A target surface that mixes exposed hydrophobic side chains with arginines poses a double problem: a binder has to cover the nonpolar patches without burying charges that lack a partner. Here that surface belonged to an IS110 family transposase, possibly just one domain of it, and the binder was a nanobody. All structures and binding changes were computational predictions, not measurements.

Target sequence: MKYYSGLDVSLKETFISIVDEKGKIVKEEVVASESDAIAKCLLDQDKRYEVIGIESGQLSISMCKELRSFGLPVVCVDARHMAAALDFFRN

Starting nanobody: EVQLQASGGGLVQAGGSLRLSCAASRSIFSFLITGWYRQAPGKQRELVASIVDDGYRIYPDSVKGRFAISRDNAENTVYLQMNSLKPEDTAVYYCNTLDFDLRKFWGQGTQVTVSS

A model of the two together, with the target as the first chain:
């Protein structure tokens, strides 16, 4: 089963959604907007993510780089592009 | 309208290497994501490499360490370097793009055949 995640990063909190390849939401969680908290949540699911999309403004570029350093396949896209970018990776 | 032309396929022995090219009819800076897909007969198409506009590259585990995607902005071309080829890599390979207007474009495929 292939998994995908979307991250909505705000100043204090990040909303995490995890979906399967059919688009079914399998988990939603809110964590502190810190790279280690986000990475811990994602890695604790014991799932292989094909791609993780990050939505938001000014913070998403630095967060994207930090999460990539944990080995997570994070791409930084604005909200207008998020659904299309994730769909590209799904086929 | 974007035209993509994939080339560089052929017959190669296991352990060998090939370099595929995807030439675009316009600047590759207009692409948000470019990817290489492959499809073997009777199988679903699968992504084997992608590059995002900021240069970040993503590979599935099946090819990680063996395949490398790159781009050459002066040539408007995206490449796939395939090393340590296995018979399981035999497929038609396609390049695909998503531009910033969220339009998807597919190139014609190129056949890669890896003999044992």
């Amino acid at each position: 089963m292939k998994y995908y995640s979307g991250l909505d990063v705000s100043l204090k909190e990040t909303f995490i959604s995890i979906v399967d390849e059919k688009g079914k939401i399998v988990k939603e969680e809110v964590v502190a907007s810190e790279s280690d908290a986000i990475a811990k949540c994602l890695l604790d699911q014991d799932k292989r993510y094909e791609v993780i999309g990050i939505e938001s403004g000014q913070l998403s570029i630095s967060m994207c780089k930090e999460l990539r350093s944990f080995g997570l396949p994070v791409v930084c896209v604005d909200a207008r592009h998020m659904a299309a970018a994730l769909d590209f990776f799904r086929n | 309208e974007v035209q993509l032309q994939a080339s560089g396929g052929g017959l190669v022995q296991a352990g060998g290497s090939l370099r595929l090219s995807c030439a675009a009819s316009r600047s590759i800076f207009s692409f948000l994501i470019t990817g290489w897909y492959r499809q073997a007969p009777g199988k679903q198409r699968e992504l084997v490499a992608s590059i995002v506009d900021d240069g970040y590259r993503i590979y599935p585990d099946s090819v990680k360490g063996r395949f490398a995607i790159s781009r050459d902005n002066a040539e408007n071309t995206v490449y796939l370097q395939m090393n340590s080829l296995k018979p399981e890599d035999t497929a038609v390979y396609y390049c695909n793009t998503l531009d910033f207007d969220l339009r998807k474009f597919w190139g014609q495929g190129t056949q890669v055949t890896v003999s044992s």

Numbering is sequential along each chain and follows no antibody scheme. Every substitution was made in the binder and compared with the baseline, the best design up to that point.

At the start, the binder's I33, Y37, L47, I58, N96 and L98 gathered around the target's helical F88 and F89, while its L32, F100 and L102 met the target's H81. The binder's D54 and D61 formed salt bridges with the target's R68 and R48, respectively.

Trial 1 was T34S+Y56F. T34 grazed the target's F88, and Y56 lay against its R68 and P73. Should the pair be adopted, the prediction ran, the target would be held about equally tightly, so the baseline stayed. Both new residues kept those contacts, suggesting that the tyrosine hydroxyl was dispensable, although the binder's Y37 stopped packing against the target's F88.

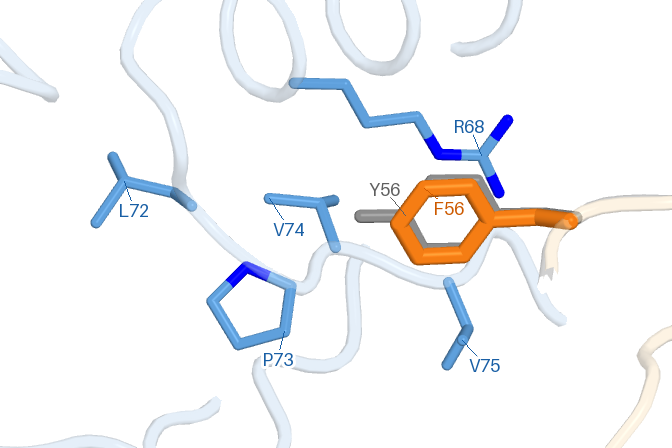
Y56F beside the target's R68 and P73, with the old side chain gray, the new one orange and target residues blue. The close-ups each come from a single predicted structure, whose polar contacts are dashed; some don't hold up in repeat predictions, and the text doesn't count them.

Trial 2, S50A+Y56E, replaced a serine that brushed the target's F89 and the tyrosine on its R68 and P73. The computed verdict was impairment, and no reliable binding arrangement emerged. Glutamate might seem a natural partner for arginine, but it offers proline no broad face, which may have mattered more.

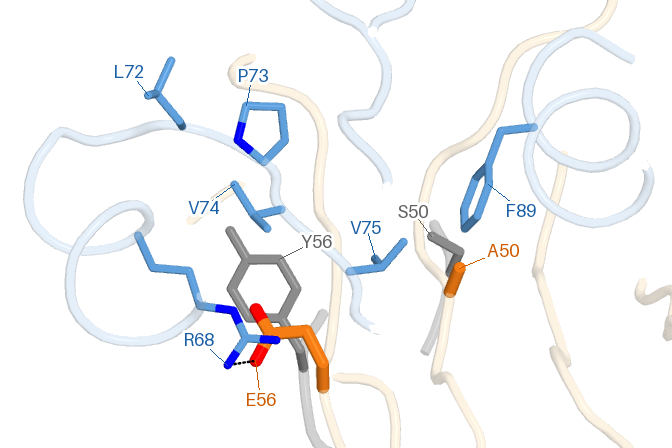
Y56E and S50A near the target's R68, P73 and F89.

Trial 3 was G35Y+F100H. G35 lay just within reach of the target's F88, while F100 rested on its H81 and hydrogen-bonded to it through the binder's backbone. With these substitutions, the binder was predicted to bind less tightly. Its placement was uncertain, but a tyrosine may simply not fit where glycine sat.

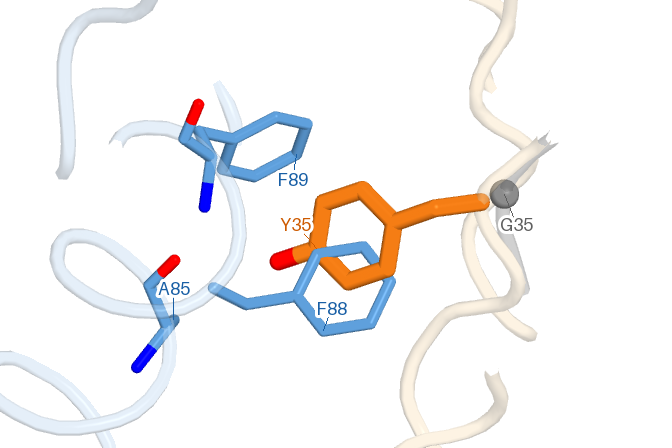
G35Y, overlaid on the earlier design's pose, near the target's A85, F88 and F89.

In trial 4, S50F+L98W enlarged the serine near the target's F89 and the leucine on its A84 and F88. The pair was worth a look because it impaired predicted binding. No dependable pose was found, and either new ring could have crowded the target's helix.

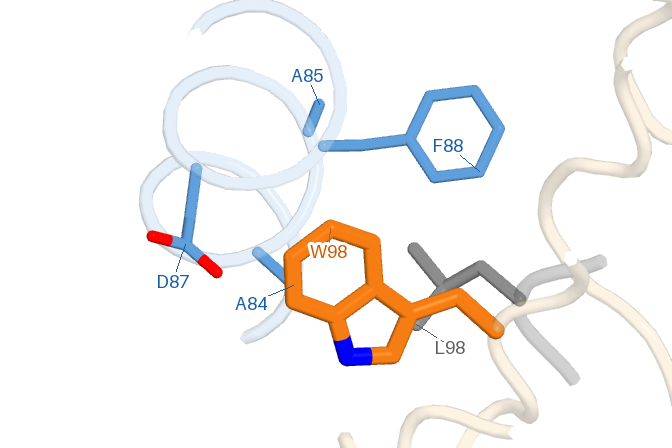
L98W near the target's A84, A85 and F88.

Trial 5, T34E+L98I, changed the same leucine and the threonine at the edge of the target's F88. Were it adopted, the target was expected to be held about as tightly, and the baseline stood. E34 remained peripheral, and I98 kept the target's F88 but lost its A84. A similarly sized aliphatic residue seemed tolerable at 98.

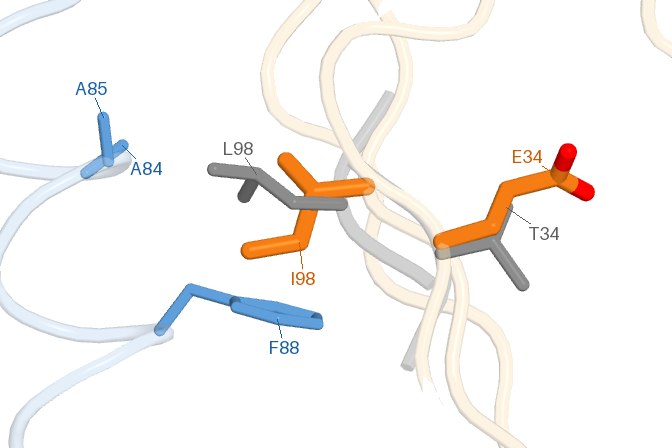
L98I and T34E near the target's A84 and F88.

Trial 6 was Y56F+K104Q, involving the tyrosine on the target's R68 and P73 and a lysine that scarcely reached its N91. The modelled verdict was improvement, and this became the baseline. Q104 packed against the target's F88 and hydrogen-bonded to its N91, as suits an amide that can both donate and accept. F56 kept the tyrosine's partners, and the binder's I58 gained the target's P73, while Y37 again gave up packing on the target's F88. Trial 1 hinted that glutamine mattered more, though it was never tested alone.

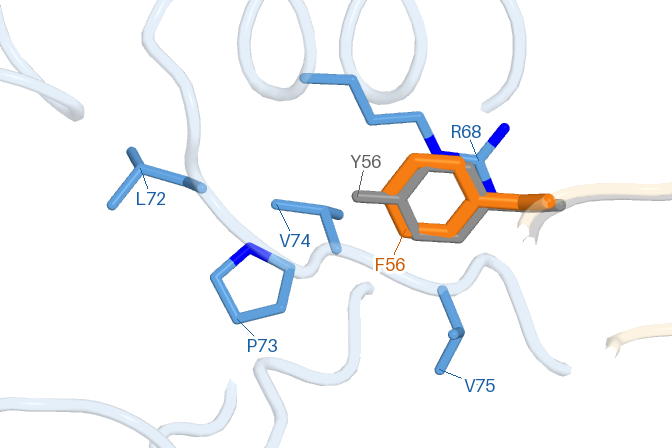
Y56F with the target's R68, P73 and V75.

Trial 7, S50F+N96H, altered the serine beside the target's F89 and an asparagine lying against its F88. With these, the binder appeared in the model to bind less tightly. No pose could be trusted. S50F had now accompanied two setbacks, suggesting limited room at 50.

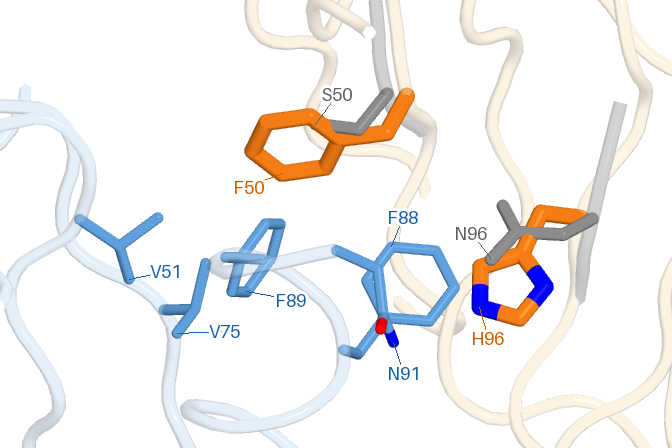
N96H and S50F near the target's F88, F89 and N91.

Trial 8 was T34M+L102N. T34 skimmed the target's F88, and L102 covered its H81 and A84. The pair merited attention because it improved predicted binding, and it was carried forward. M34 stayed marginal, but N102 retained the leucine's contacts and added hydrogen bonds to the target's H81 and R80 backbone. The binder's L98 also reached the target's A85. Plausibly, an amide of roughly leucine's size satisfied polar groups that leucine could not.

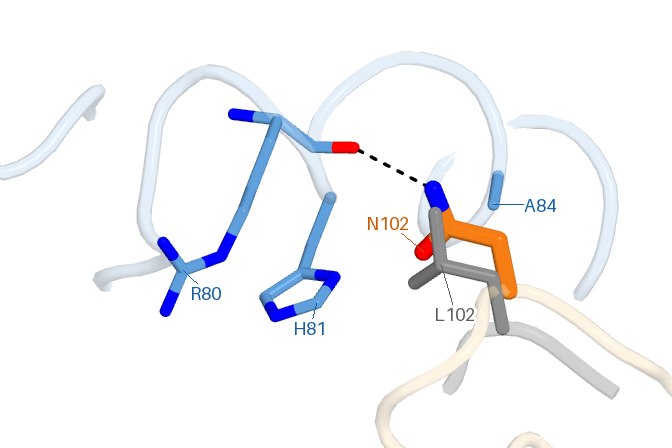
L102N with the target's R80, H81 and A84.

Trial 9, S30N+V52L, changed a serine with no lasting target contact and a valine on the target's V75. Should it be adopted, the computation indicated, the target would be held more tightly, and it became the baseline. N30 made no lasting contact either, and L52 still met V75. Leucine may have filled the space better, but the contacts did not explain the gain.

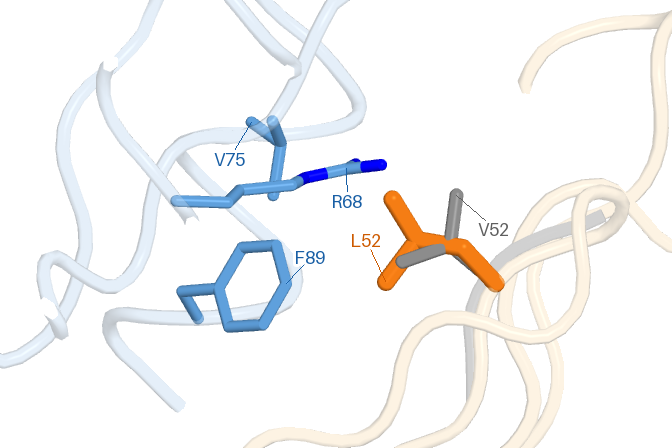
V52L near the target's R68, V75 and F89.

Trial 10 was F56D+N102T, replacing the ring on the target's R68 and P73 and the amide bonded to its R80 and H81. The predicted verdict was severe impairment, with no credible pose. Aspartate lacks a ring and threonine has less reach than asparagine, so either could have been responsible.

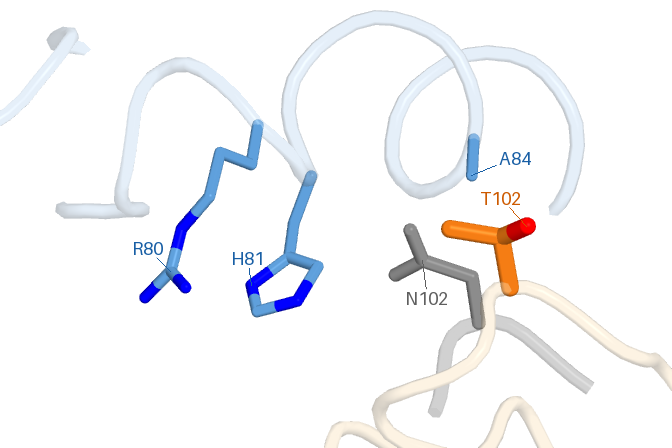
N102T near the target's R80, H81 and A84.

In trial 11, S50T+F56W, the old serine lightly touched the target's F88 and F89, and the phenylalanine covered its R68 and P73. With the pair, the binder was computed to bind far less tightly. T50 packed against F89, but W56 kept only R68. The larger ring perhaps could not settle onto the proline.

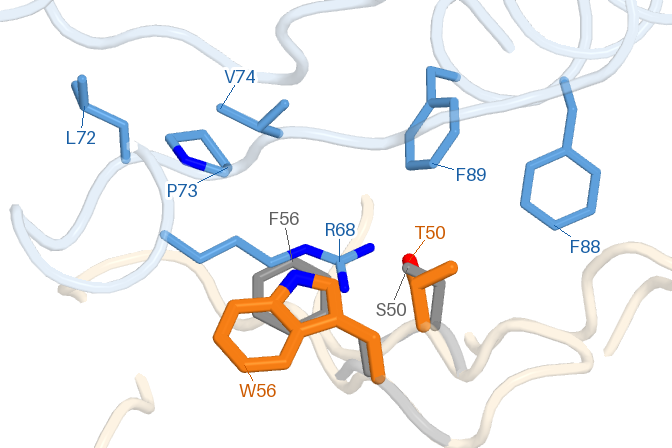
F56W and S50T near the target's R68, P73 and F89.

Trial 12, I33L+F56L, changed the same phenylalanine and an isoleucine spanning the target's A85, F88 and F89. It was instructive because it greatly impaired predicted binding. The arrangement was unresolved, but since both replacements were hydrophobic, shape probably mattered at one position or both.

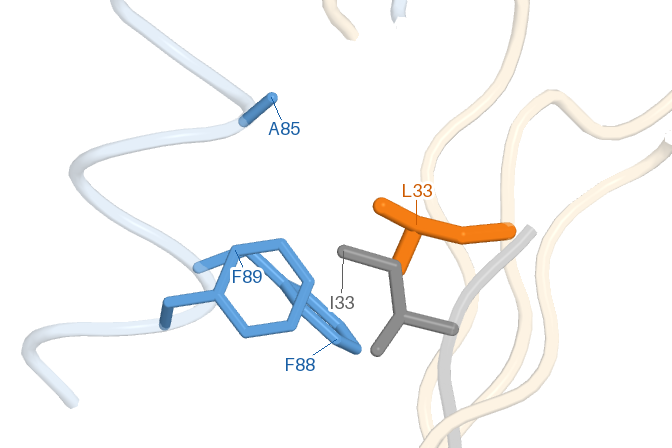
I33L near the target's A85, F88 and F89.

Trial 13 was F56W+F100Q, replacing the rings on the target's R68 and P73 and on its H81. Were it adopted, the target was expected to be held far more weakly. Q100 hydrogen-bonded to H81 in place of packing, while both W56 and the binder's I58 lost P73. As in trial 11, uncovering that proline may have been costly.

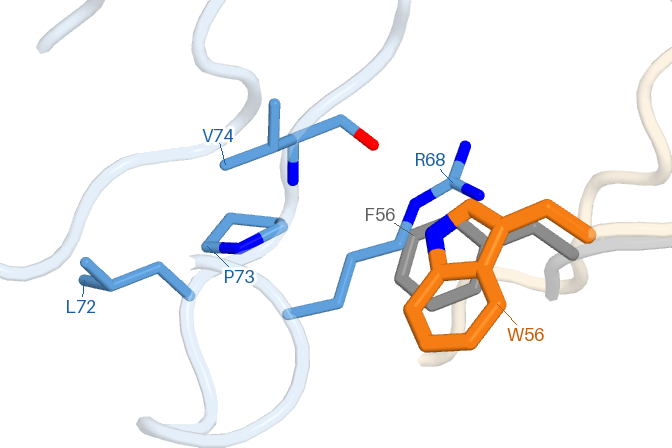
F56W beside the target's R68 and P73.

Trial 14, L32S+L98W, changed one leucine on the target's V77 and H81 and another on its A84, A85 and F88. The computed verdict was heavy impairment, without a convincing pose. Serine would offer less nonpolar cover, and tryptophan, as in trial 4, may have been too bulky.

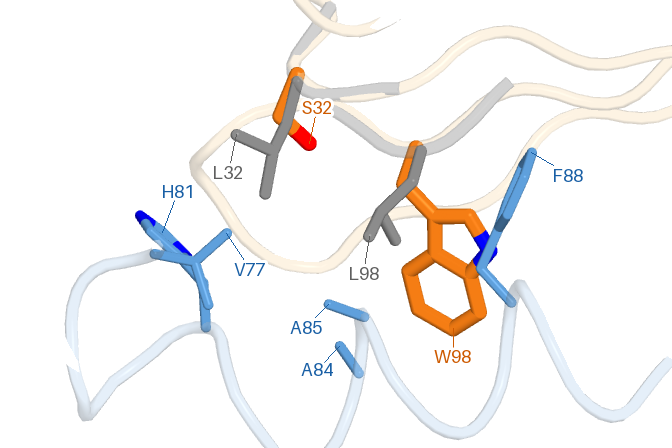
L98W and L32S, overlaid on the earlier design's pose, near the target's V77, H81, A84 and F88.

Trial 15 was D54E+F100N. D54 paired with the target's R68, and F100 leaned on its H81. With these substitutions, the binder was predicted to bind less tightly. E54 preserved the salt bridge, but N100 only grazed the target's R80 and H81, and the binder's L32 lost the target's V77. Reduced packing seemed the likelier cause.

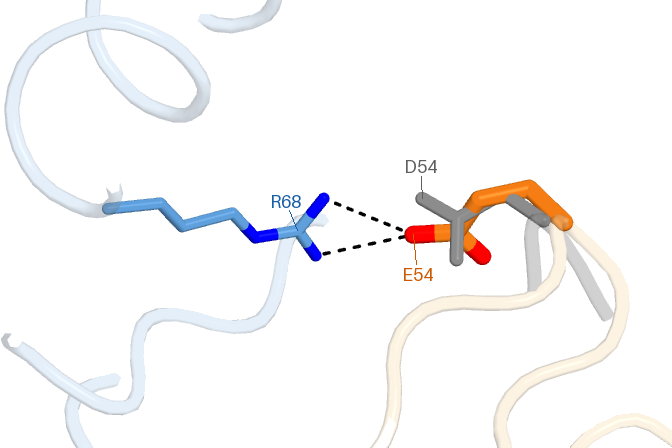
D54E beside the target's R68.

Trial 16, G35I+I58T, changed the glycine near the target's F88 and the isoleucine bridging its P73 and F89. It deserved a look because it sharply impaired modelled binding. No pose was secure, leaving crowding at 35 and added polarity at 58 as possible explanations.

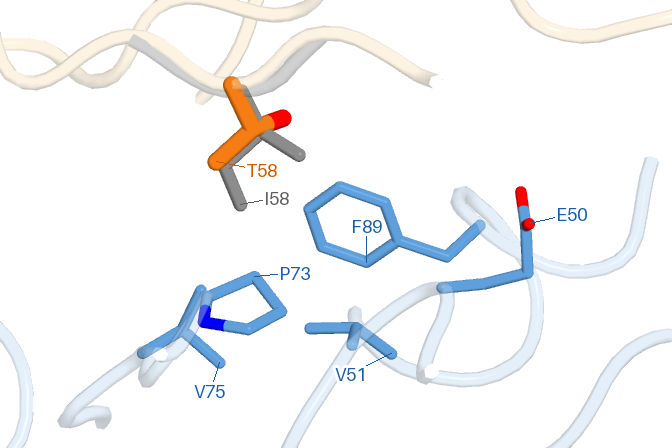
I58T, overlaid on the earlier design's pose, near the target's P73, V75 and F89.

Trial 17, I58V+Q104V, shortened that isoleucine and the glutamine engaging the target's F88 and N91. Should it be adopted, the prediction ran, the target would be held far more weakly. V58 kept F89 but lost P73, V104 made no persistent contact, and the binder's W106 lost N91. New packing by the binder's Y37 and F56, on the target's F88 and V75 respectively, apparently could not make up for the lost reach.

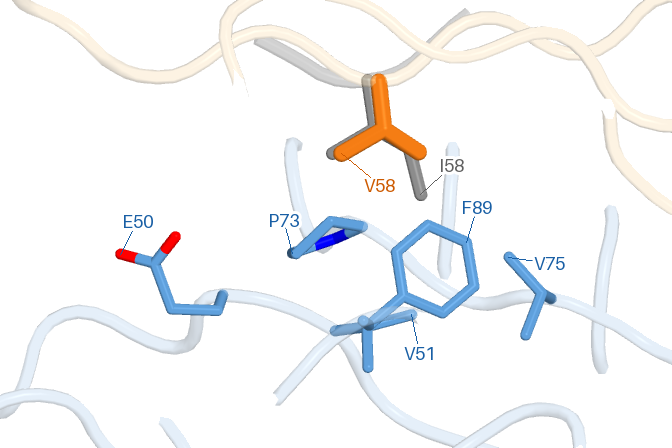
I58V near the target's P73, V75 and F89.

The best design overall came from trial 9 and carried S30N+T34M+V52L+Y56F+L102N+K104Q. It was predicted to bind far better than the start, with moderate confidence in its interface.

Final nanobody: EVQLQASGGGLVQAGGSLRLSCAASRSIFNFLIMGWYRQAPGKQRELVASILDDGFRIYPDSVKGRFAISRDNAENTVYLQMNSLKPEDTAVYYCNTLDFDNRQFWGQGTQVTVSS

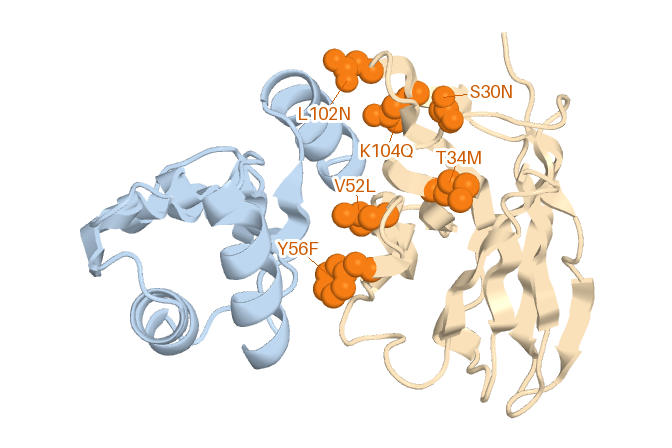
The final complex, with the target pale blue, the binder pale orange and side chains that differ from the start as orange spheres.

Because substitutions came in pairs, the lessons for single positions remained inferences. The predictions favored nonpolar cover for the target's helix and neighboring strand, supplied by the binder's L32, I33, L47, L52, I58 and L98. They favored phenylalanine at 56, against the target's R68 and P73, and at 100, against its H81. Polar groups fitted where they had partners: the binder's amides N102 and Q104 with the target's R80, H81 and N91, its Y37 with the target's F88 backbone, and its D54 and D61 with the target's R68 and R48.

Binder position 34 appeared permissive. The predictions disfavored variants with added bulk at 35, 50 or 98, polar replacements at 100, tryptophan, leucine or an acid at 56, and shorter side chains at 58 or 104.